Sequence edits to a nanobody modelled against a DUF6922 domain-containing protein

The target is a DUF6922 domain-containing protein from the Microgenomates group, and the sequence used may be only one domain of it. The binder is a nanobody of 118 residues. Both chains are numbered sequentially from their first residue.

Target sequence: MGMVPKRLQAVLWSVGTDKLDLQRDKDYIIHQILAYGRWEDIKWLFSTYGMSQVKDVFVKHPAKDYYPAGFKFVSKILLRVGDALDFQKYDRFAPRVIG

Starting nanobody sequence: EVQLVESGGGLVQPGGSLRLSCTASGMTSDNYVLGWYRQAPGNQRELAATIIFEDITNYADSVKGRFTISRDKNTVYLQMNSLKPEDTAVYYCHLAKFLHPGESYEYWGQGTQVTVSS

A model of the two together, with the target as the first chain:
């Protein structure tokens, strides 16, 4: 079984990498790396799960981890899935506008 | 600064082929997505194809099976086969540079004309 590399601990901060499971924790790992990872971490993500699984999790299981610019890059440039998505489901700090 | 130089456009008959190339210069790393967009007169610029890393490709539905994107180091290619009049457009090389989450830059070439007519 493949293990989560120790070098990802800084981006996967909620759980020790030695306790992460690639299938059980797939949604967490994908979103953390897409939202906070470096380019080499994203490369690892695609080599580990494949584009199809990454797209599937991103679209079907949104997480509020993203700043607007990060969401735009991931959805429109990296994954090419952005046209129908509601950013509010991904916005880490979705403000409530008063006034 | 990043510069993109396209070549390979021209006039071709329906059913013909063209190969576009684009050389990117001024990068200090390989943290970028390369692609080809196109814009027909009166239309918005639209994606034709992108390539991430060396092997992860995406295509517009209108060009799937006819166009192939590929990359050799700093040069990206678009092989266009079975060309149709509706493929007539200015084709733009595009580079999206990733610095870190939430910070990226996009660069565009000046474009190369592809005309498909009998």
């Amino acid at each position: 079984m493949g293990m989560v590399p120790k070098r990802l601990q800084a981006v996967l901060w909620s759980v020790g990498t030695d306790k992460l499971d690639l299938q059980r924790d797939k949604d967490y790992i994908i979103h953390q790396i897409l939202a906070y990872g470096r380019w080499e971490d994203i490369k690892w993500l695609f080599s580990t799960y494949g584009m199809s699984q990454v797209k599937d999790v991103f679209v079907k299981h949104p997480a509020k981890d993203y700043y607007p610019a990060g969401f735009k890059f991931v959805s429109k440039i990296l994954l090419r899935v952005g046209d129908a998505l509601d950013f509010q489901k991904y916005d880490r700090f979705a403000p409530r506008v008063i006034g | 600064e990043v510069q993109l130089v396209e070549s390979g456009g021209g006039l071709v008959q329906p059913g013909g082929s063209l190969r576009l190339s684009c050389t990117a210069s001024g990068m200090t790393s390989d943290n970028y997505v390369l692609g080809w967009y196109r814009q027909a007169p009166g239309n918005q610029r639209e994606l034709a194809a992108t390539i991430i890393f060396e092997d992860i490709t995406n295509y517009a539905d209108s060009v799937k099976g006819r166009f192939t994107i590929s990359r050799d180091k700093n040069t990206v290619y678009l092989q266009m086969n079975s060309l149709k009049p509706e493929d007539t457009a200015v084709y733009y090389c595009h580079l999206a540079k990733f610095l870190h989450p939430g910070e990226s830059y996009e660069y565009w070439g000046q474009g190369t004309q592809v005309t498909v007519s009998s």

All the structures and binding outcomes described here are computed, and none has been measured. Each variant is compared with the incumbent, meaning the best design so far, and its edits are kept only if it replaces that incumbent.

In the starting model, the nanobody sits on a largely helical face of the target, and all three of its binding loops (CDRs) take part. CDR2 supplies F53, which lies against target residues W39, I42, K43 and F46. Beside it, I52 meets W39 and L78, I56 meets F46, and N58 hydrogen-bonds to K55 while resting on R80. CDR3 supplies F98, which contacts R38, W39, I42 and F73, along with A96 on I77, P101 on Y36 and G37, and S104 on F73. CDR1 adds N31 on W39 and V33 on I77. From the framework, Y37 hydrogen-bonds to R80 and L47 packs against the same arginine.

The first variant carries P101S, in CDR3. It is predicted to diminish binding, and the incumbent stays. In the incumbent, P101 packs against Y36 and G37 of the target; S101 keeps no lasting contact with either. A likely reason is that serine, smaller and more polar, offers less nonpolar surface to this spot.

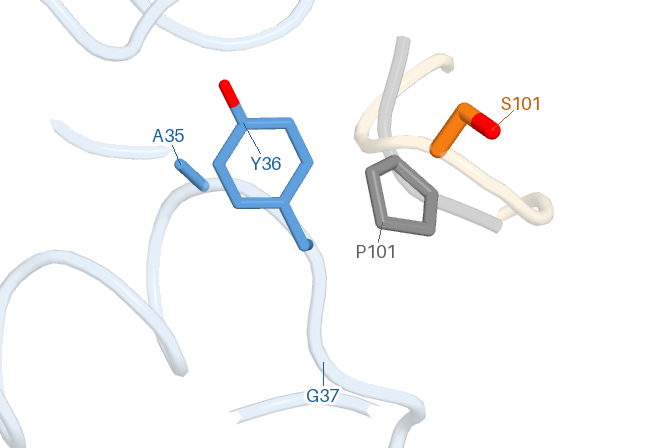
Close-up of P101S near target residues A35, Y36 and G37 (blue), with the old side chain in gray and the new one in orange. These views use one predicted model apiece and draw its polar contacts as dashes; the text follows the consensus of the predictions, so the two can differ.

The next variant combines F53L in CDR2 with G102L and E106K in CDR3. It is predicted to destabilize the complex strongly, so none of the three is carried forward. F53 begins with broad contact across W39, I42, K43 and F46, whereas G102 only grazes A69 and G70, and E106 only grazes I77. The model settles on no reliable placement for this variant, so its new contacts cannot be read, and the loss cannot be assigned to any one edit.

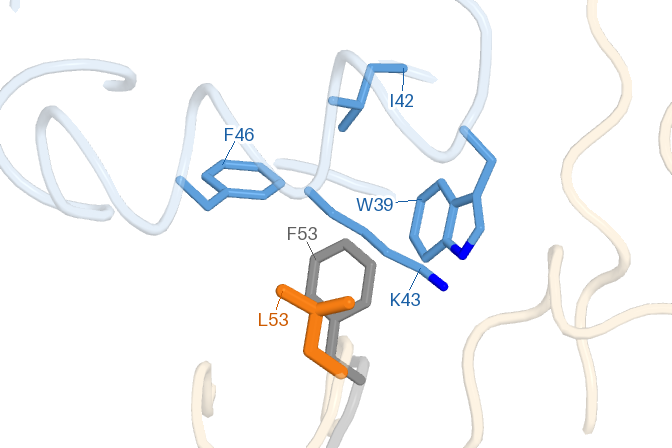
Close-up of F53L, with target residues W39, I42, K43 and F46.

N31M in CDR1, F53D in CDR2 and P101M in CDR3 are tried together. This variant is predicted to diminish binding, and the incumbent remains. M31 still packs on W39. D53 forms a salt bridge with K43 but gives up W39, I42 and F46, while M101 leaves Y36 and G37 for Y67. Contacts from I52 to L78, N58 to R80 and F98 to R38 also disappear. One plausible factor is that a small charged side chain cannot replace the aromatic surface of F53, though the edits are not separated.

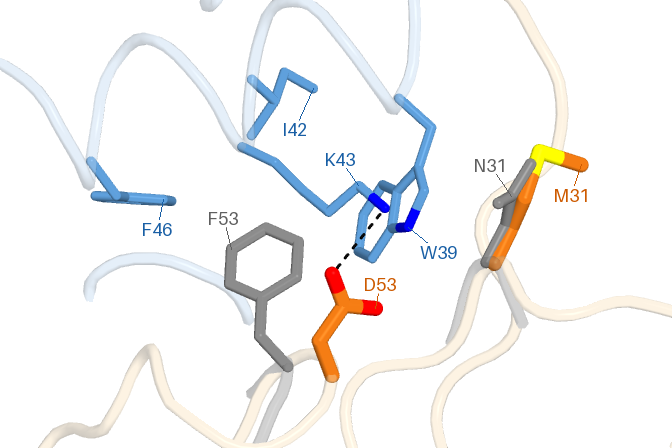
Close-up of F53D and N31M, with target residues W39, I42, K43 and F46.

Another variant joins T50L and I52P in CDR2 to F98I in CDR3. It is predicted to destabilize the complex by a large margin, and the incumbent is unchanged. T50 only grazes R80, and L50 grazes I77 and L78 instead. P52 merely skims W39, M51 and L78, where I52 packs firmly on W39 and L78. I98 keeps W39 and F73 but loses R38 and I42. The shared weakness may be lost nonpolar contact at 52 and 98, but the variant cannot say which matters more.

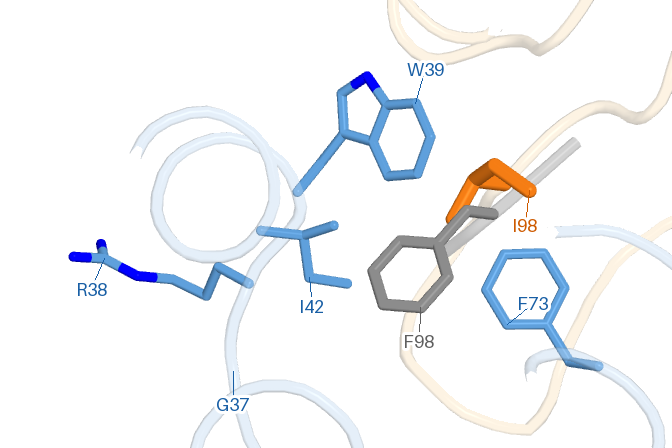
Close-up of F98I, with target residues G37, R38, W39, I42 and F73.

I52L and F53W in CDR2 come with F98L in CDR3. Binding is predicted to diminish greatly, and all three edits are dropped. L52 keeps W39 and L78 and adds F46, and W53 retains all four contacts of F53. L98, however, holds only F73, having lost R38, W39 and I42. Leucine's lack of an aromatic ring at 98 may contribute, although the other two edits could also do harm that the contacts do not reveal.

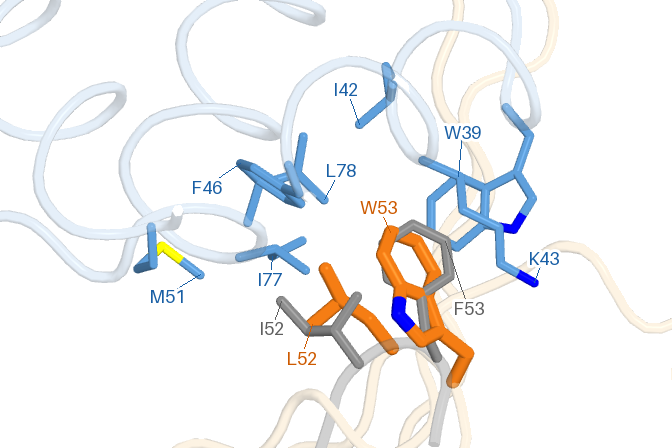
Close-up of F53W and I52L, with target residues W39, I42, K43, F46, M51, I77 and L78.

D30Q in CDR1 is paired with F53M and I56H in CDR2. The complex is predicted to be destabilized, and the incumbent holds. Q30 grazes W39 just as D30 does, M53 reaches the same four residues as F53, and H56 keeps F46 while adding M51. The contact list therefore does not explain the loss. Replacing a flat aromatic ring with flexible methionine at 53 is one possible cause among three edits.

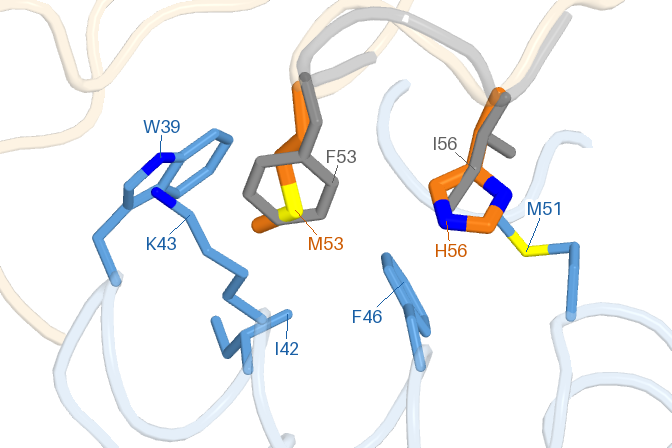
Close-up of F53M and I56H, with target residues W39, I42, K43, F46 and M51.

T50W, in CDR2, is made alone. It is predicted to diminish binding, so T50 stays. Where T50 only brushes R80, W50 packs against it, and E106 gains contact with I77. In exchange, N58 no longer packs on R80. The larger ring may crowd this edge of the interface, since added contact here does not bring a predicted gain.

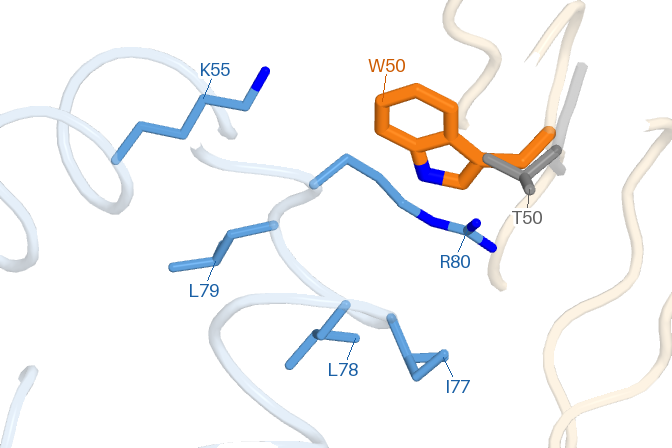
Close-up of T50W, with target residues K55, I77, L78, L79 and R80.

E106G, near the end of CDR3, is also a single edit. It is predicted to destabilize the complex, and the incumbent keeps E106. The glutamate makes only light contact with I77, and G106, having no side chain, makes none that lasts. So small a contact does not fully account for the result.

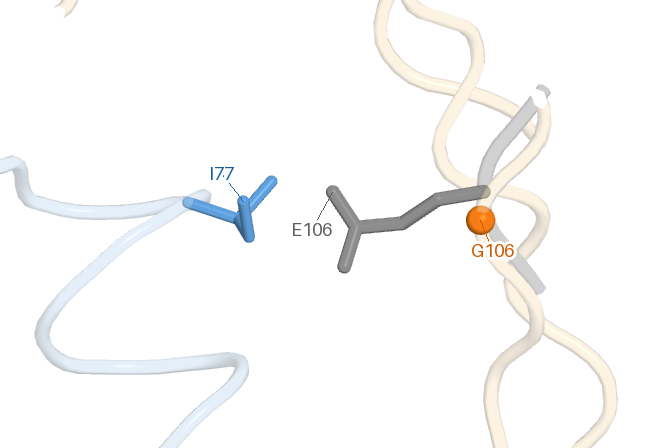
Close-up of E106G, with target residue I77.

N31V in CDR1 is combined with F98I and G102L in CDR3. The variant is predicted to diminish binding severely, and nothing is carried forward. V31 still packs on W39, and L102 now packs on A69. I98 holds W39 and F73 and gains I77, but loses R38 and I42. The whole nanobody also shifts on the target: I52 leaves L78, N58 leaves R80, and P101 trades Y36 for F73. With the pose changed, the loss cannot be pinned on one side chain.

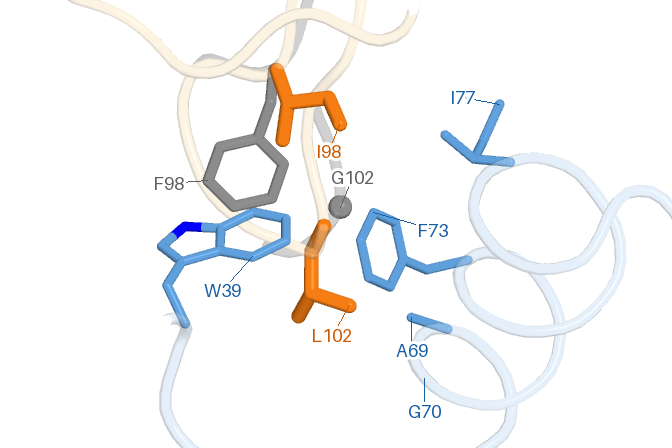
Close-up of F98I and G102L, with the old binder laid onto the new pose and target residues W39, A69, G70, F73 and I77.

N58Q, in CDR2, changes one polar side chain for a slightly longer one. It is predicted to boost binding, and Q58 enters the incumbent. N58 hydrogen-bonds to K55 and packs on R80; Q58 keeps both contacts, adds packing on M51 and hydrogen-bonds to the backbone of L78. The extra length probably lets the same amide group reach more of the target.

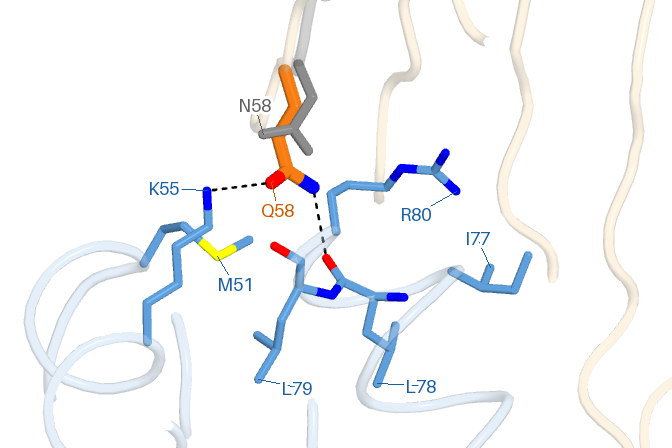
Close-up of N58Q, with target residues M51, K55, I77, L78, L79 and R80.

S104L, in CDR3, is tested on the Q58 background. It is predicted to destabilize the complex, and S104 is retained. S104 packs on F73 alone, while L104 covers K72, F73 and I77. At the same time F98 gives up R38, W39 and I42 and picks up G70. The nonpolar contact gained at 104 probably does not repay what F98 loses.

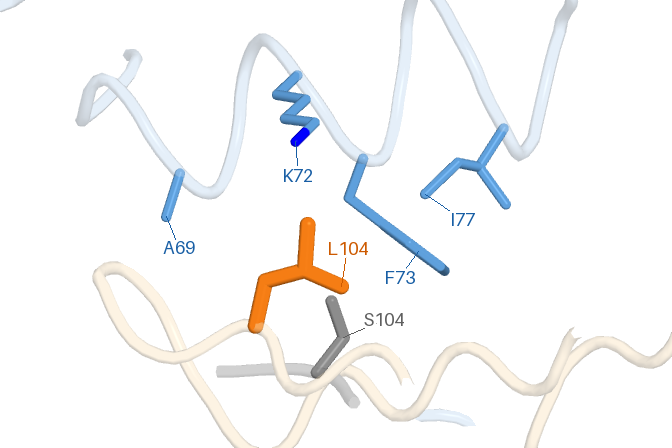
Close-up of S104L, with target residues A69, K72, F73 and I77.

F98Y, in CDR3, adds a hydroxyl group to the phenylalanine ring. It is predicted to leave binding about unchanged, so the incumbent keeps F98. Y98 still packs on R38, W39, I42 and F73, and also hydrogen-bonds to the backbone of G37. The shared aromatic ring probably explains why the site tolerates the edit; the added hydrogen bond brings no clear predicted gain by itself.

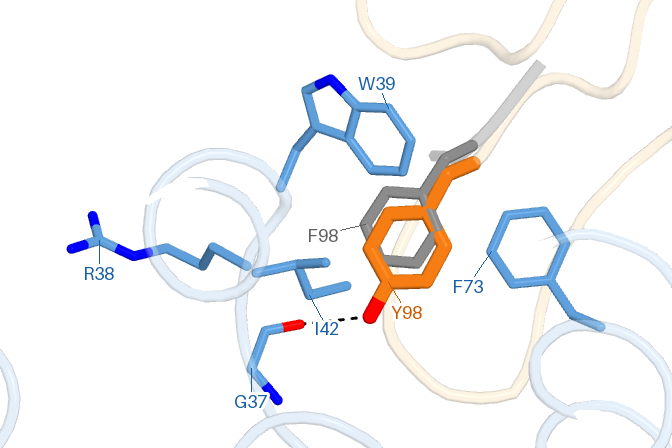
Close-up of F98Y, with target residues G37, R38, W39, I42 and F73.

Y32R in CDR1 joins G102D and S104F in CDR3. Predicted binding is essentially level with the incumbent, which stays as it is. R32 grazes W39 as Y32 does, and D102 moves from a light touch on A69 and G70 to packing on Y67. F104 extends the contact with F73 to A69, K72 and I77, and the backbone of D30 gains a hydrogen bond to W39. These gains may be offset elsewhere, but the contacts do not show where.

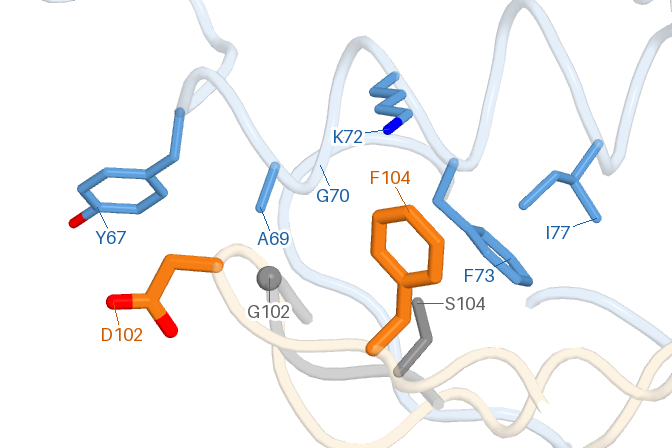
Close-up of S104F and G102D, with target residues Y67, A69, G70, K72, F73 and I77.

The following variant brings together V33G in CDR1 with T50W and F53V in CDR2. It is predicted to destabilize the complex strongly, and the incumbent is kept. G33 loses V33's packing on I77 and only brushes W39. V53 retains no more than a light touch on K43, and W50 only skims I77, L78 and R80. New packing by I52 on F46 and E106 on I77 does not compensate. Two nonpolar side chains shrink at once, a likely source of the loss.

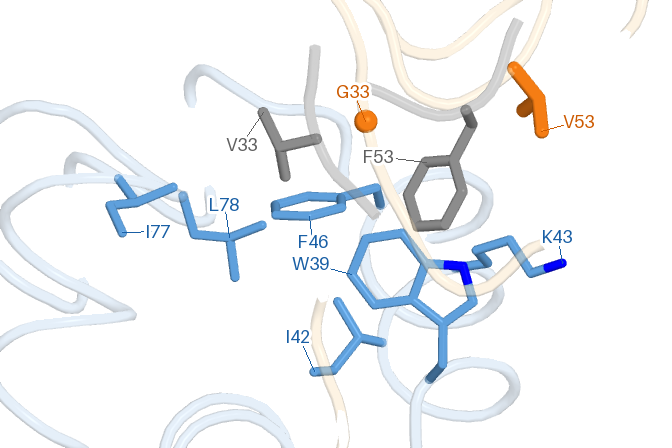
Close-up of F53V and V33G, with target residues W39, I42, K43, F46, I77 and L78.

N31Y in CDR1, Q58M in CDR2 and F98M in CDR3 form one variant. It is predicted to diminish binding, and Q58 survives in the incumbent. Y31 still packs on W39, and M98 matches the packing of F98. M58 keeps M51 and R80 but loses the hydrogen bonds to K55 and the backbone of L78. Methionine's lack of an amide fits that loss, though the other edits may contribute.

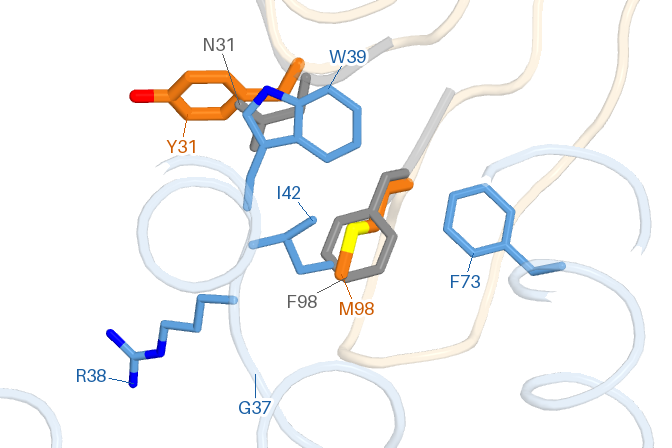
Close-up of F98M and N31Y, with target residues G37, R38, W39, I42 and F73.

T50D and I52W in CDR2 are combined with S104V in CDR3. The complex is predicted to be strongly destabilized, and the incumbent is unaltered. D50 forms a salt bridge with R80, W52 packs on W39, I77 and L78, and V104 stays on F73. N31 also gains a hydrogen bond to W39. Against this, V33 leaves I77 and F98 leaves R38. These losses seem too small to explain the whole drop, and the cause stays open.

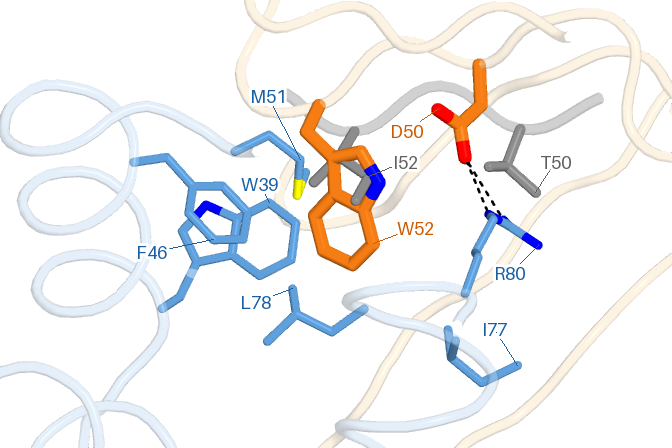
Close-up of I52W and T50D, with target residues W39, F46, M51, I77, L78 and R80.

F98E, in CDR3, is tried alone. It is predicted to diminish binding, so F98 remains. E98 packs only on F73, without the contacts F98 makes to R38, W39 and I42, although V33 gains W39. A charged side chain with no ring is probably a poor match for this largely nonpolar, aromatic site.

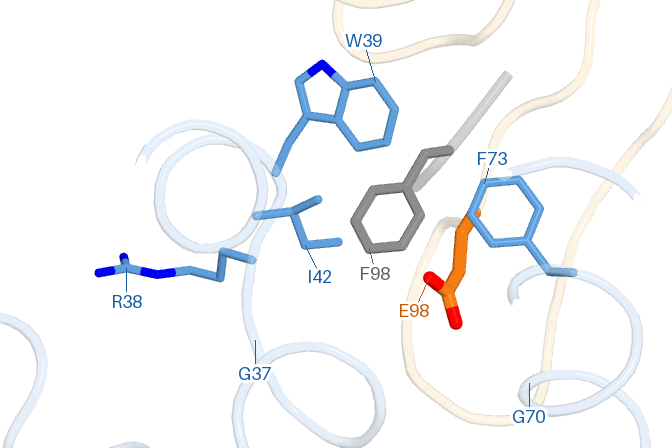
Close-up of F98E, with target residues G37, R38, W39, I42, G70 and F73.

I52M in CDR2 is joined by F98Y and S104F in CDR3. Together they are predicted to stabilize the complex, and all three enter the incumbent alongside Q58. M52 exchanges W39 for F46 and keeps L78. Y98 holds the packing of F98 and hydrogen-bonds to the backbone of G37, while F104 adds K72 to the contact with F73. The backbone of D30 also hydrogen-bonds to W39. Added nonpolar surface is a reasonable explanation, but the set cannot be divided: F98Y alone is about neutral, and I52M is never tested alone.

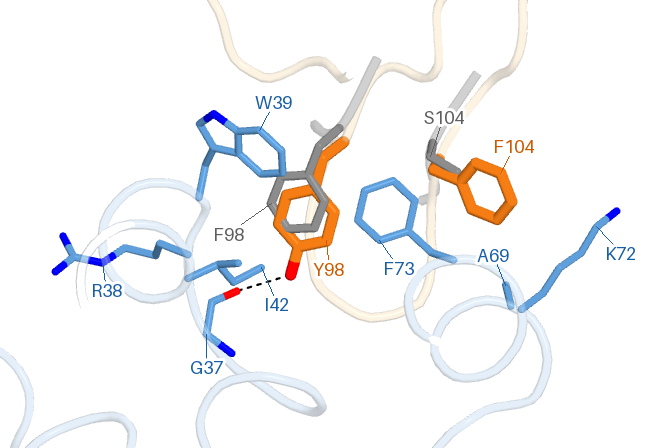
Close-up of F98Y and S104F, with target residues G37, R38, W39, I42, A69, K72 and F73.

L34M in CDR1, E54F in CDR2 and P101S in CDR3 are made on this newer background. The variant is predicted to destabilize the complex, and the incumbent keeps its residues. Positions 34 and 54 have no lasting target contact before or after. P101 packs on Y36, whereas S101 only grazes A35, Y36, G37 and G70. Weaker nonpolar contact at 101 is a plausible cause, in line with the single edit P101S, but the other two edits are not excluded.

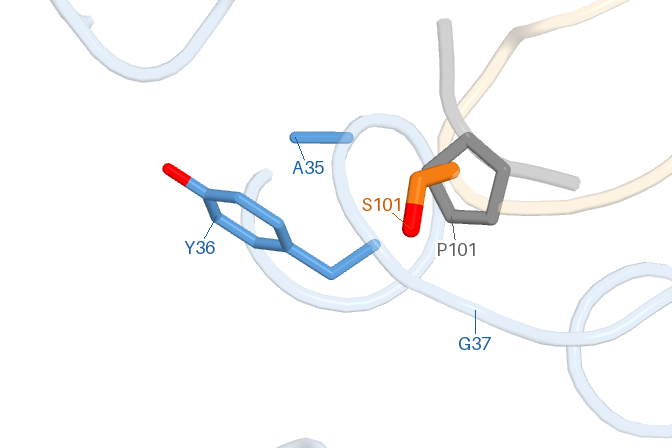
Close-up of P101S, with target residues A35, Y36 and G37.

The overall best design is therefore the starting nanobody with I52M/N58Q/F98Y/S104F, and it is predicted to bind better than the start.

Final nanobody sequence: EVQLVESGGGLVQPGGSLRLSCTASGMTSDNYVLGWYRQAPGNQRELAATIMFEDITQYADSVKGRFTISRDKNTVYLQMNSLKPEDTAVYYCHLAKYLHPGEFYEYWGQGTQVTVSS

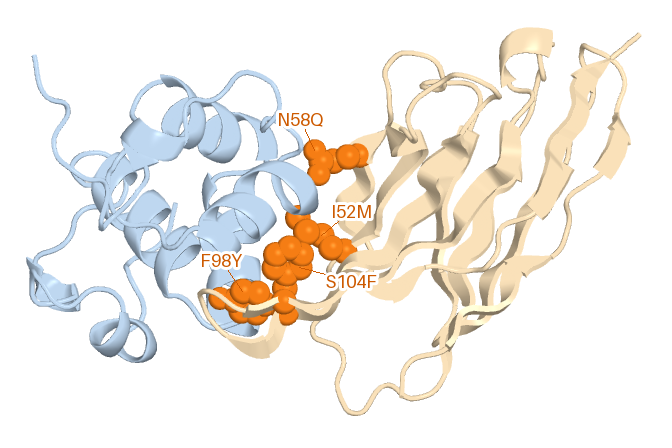
The whole final complex, with the target in pale blue, the binder in pale orange and the side chains that differ from the start as orange spheres.

What this target wants, as far as the predictions go, is a broad nonpolar and aromatic surface with a few well-placed polar groups. Position 98 favors an aromatic ring against R38, W39, I42 and F73: tyrosine serves about as well as phenylalanine, glutamate alone is worse, and the variants with isoleucine, leucine or methionine all fall short, though always with other edits. Position 53 appears to want its phenylalanine over W39, I42, K43 and F46, since every variant that changes it does worse, but none tests it alone.

Position 58 gives the clearest polar lesson: glutamine, long enough to reach both K55 and the backbone of L78, is favored over asparagine. Position 101 favors proline over serine near Y36. Position 52 accepts methionine within the best set, while the variants with proline, leucine or tryptophan there do much worse in company. At 104, phenylalanine appears only in variants that match or beat the incumbent, whereas leucine alone is worse, so the shape of the side chain seems to matter as well as its size.

The predictions advise against tryptophan at 50 and glycine at 106, and give no support for a charge at 98. They also caution against judging an edit by its new contacts alone: a salt bridge or a larger packed surface can appear in a variant that is still predicted to bind less well.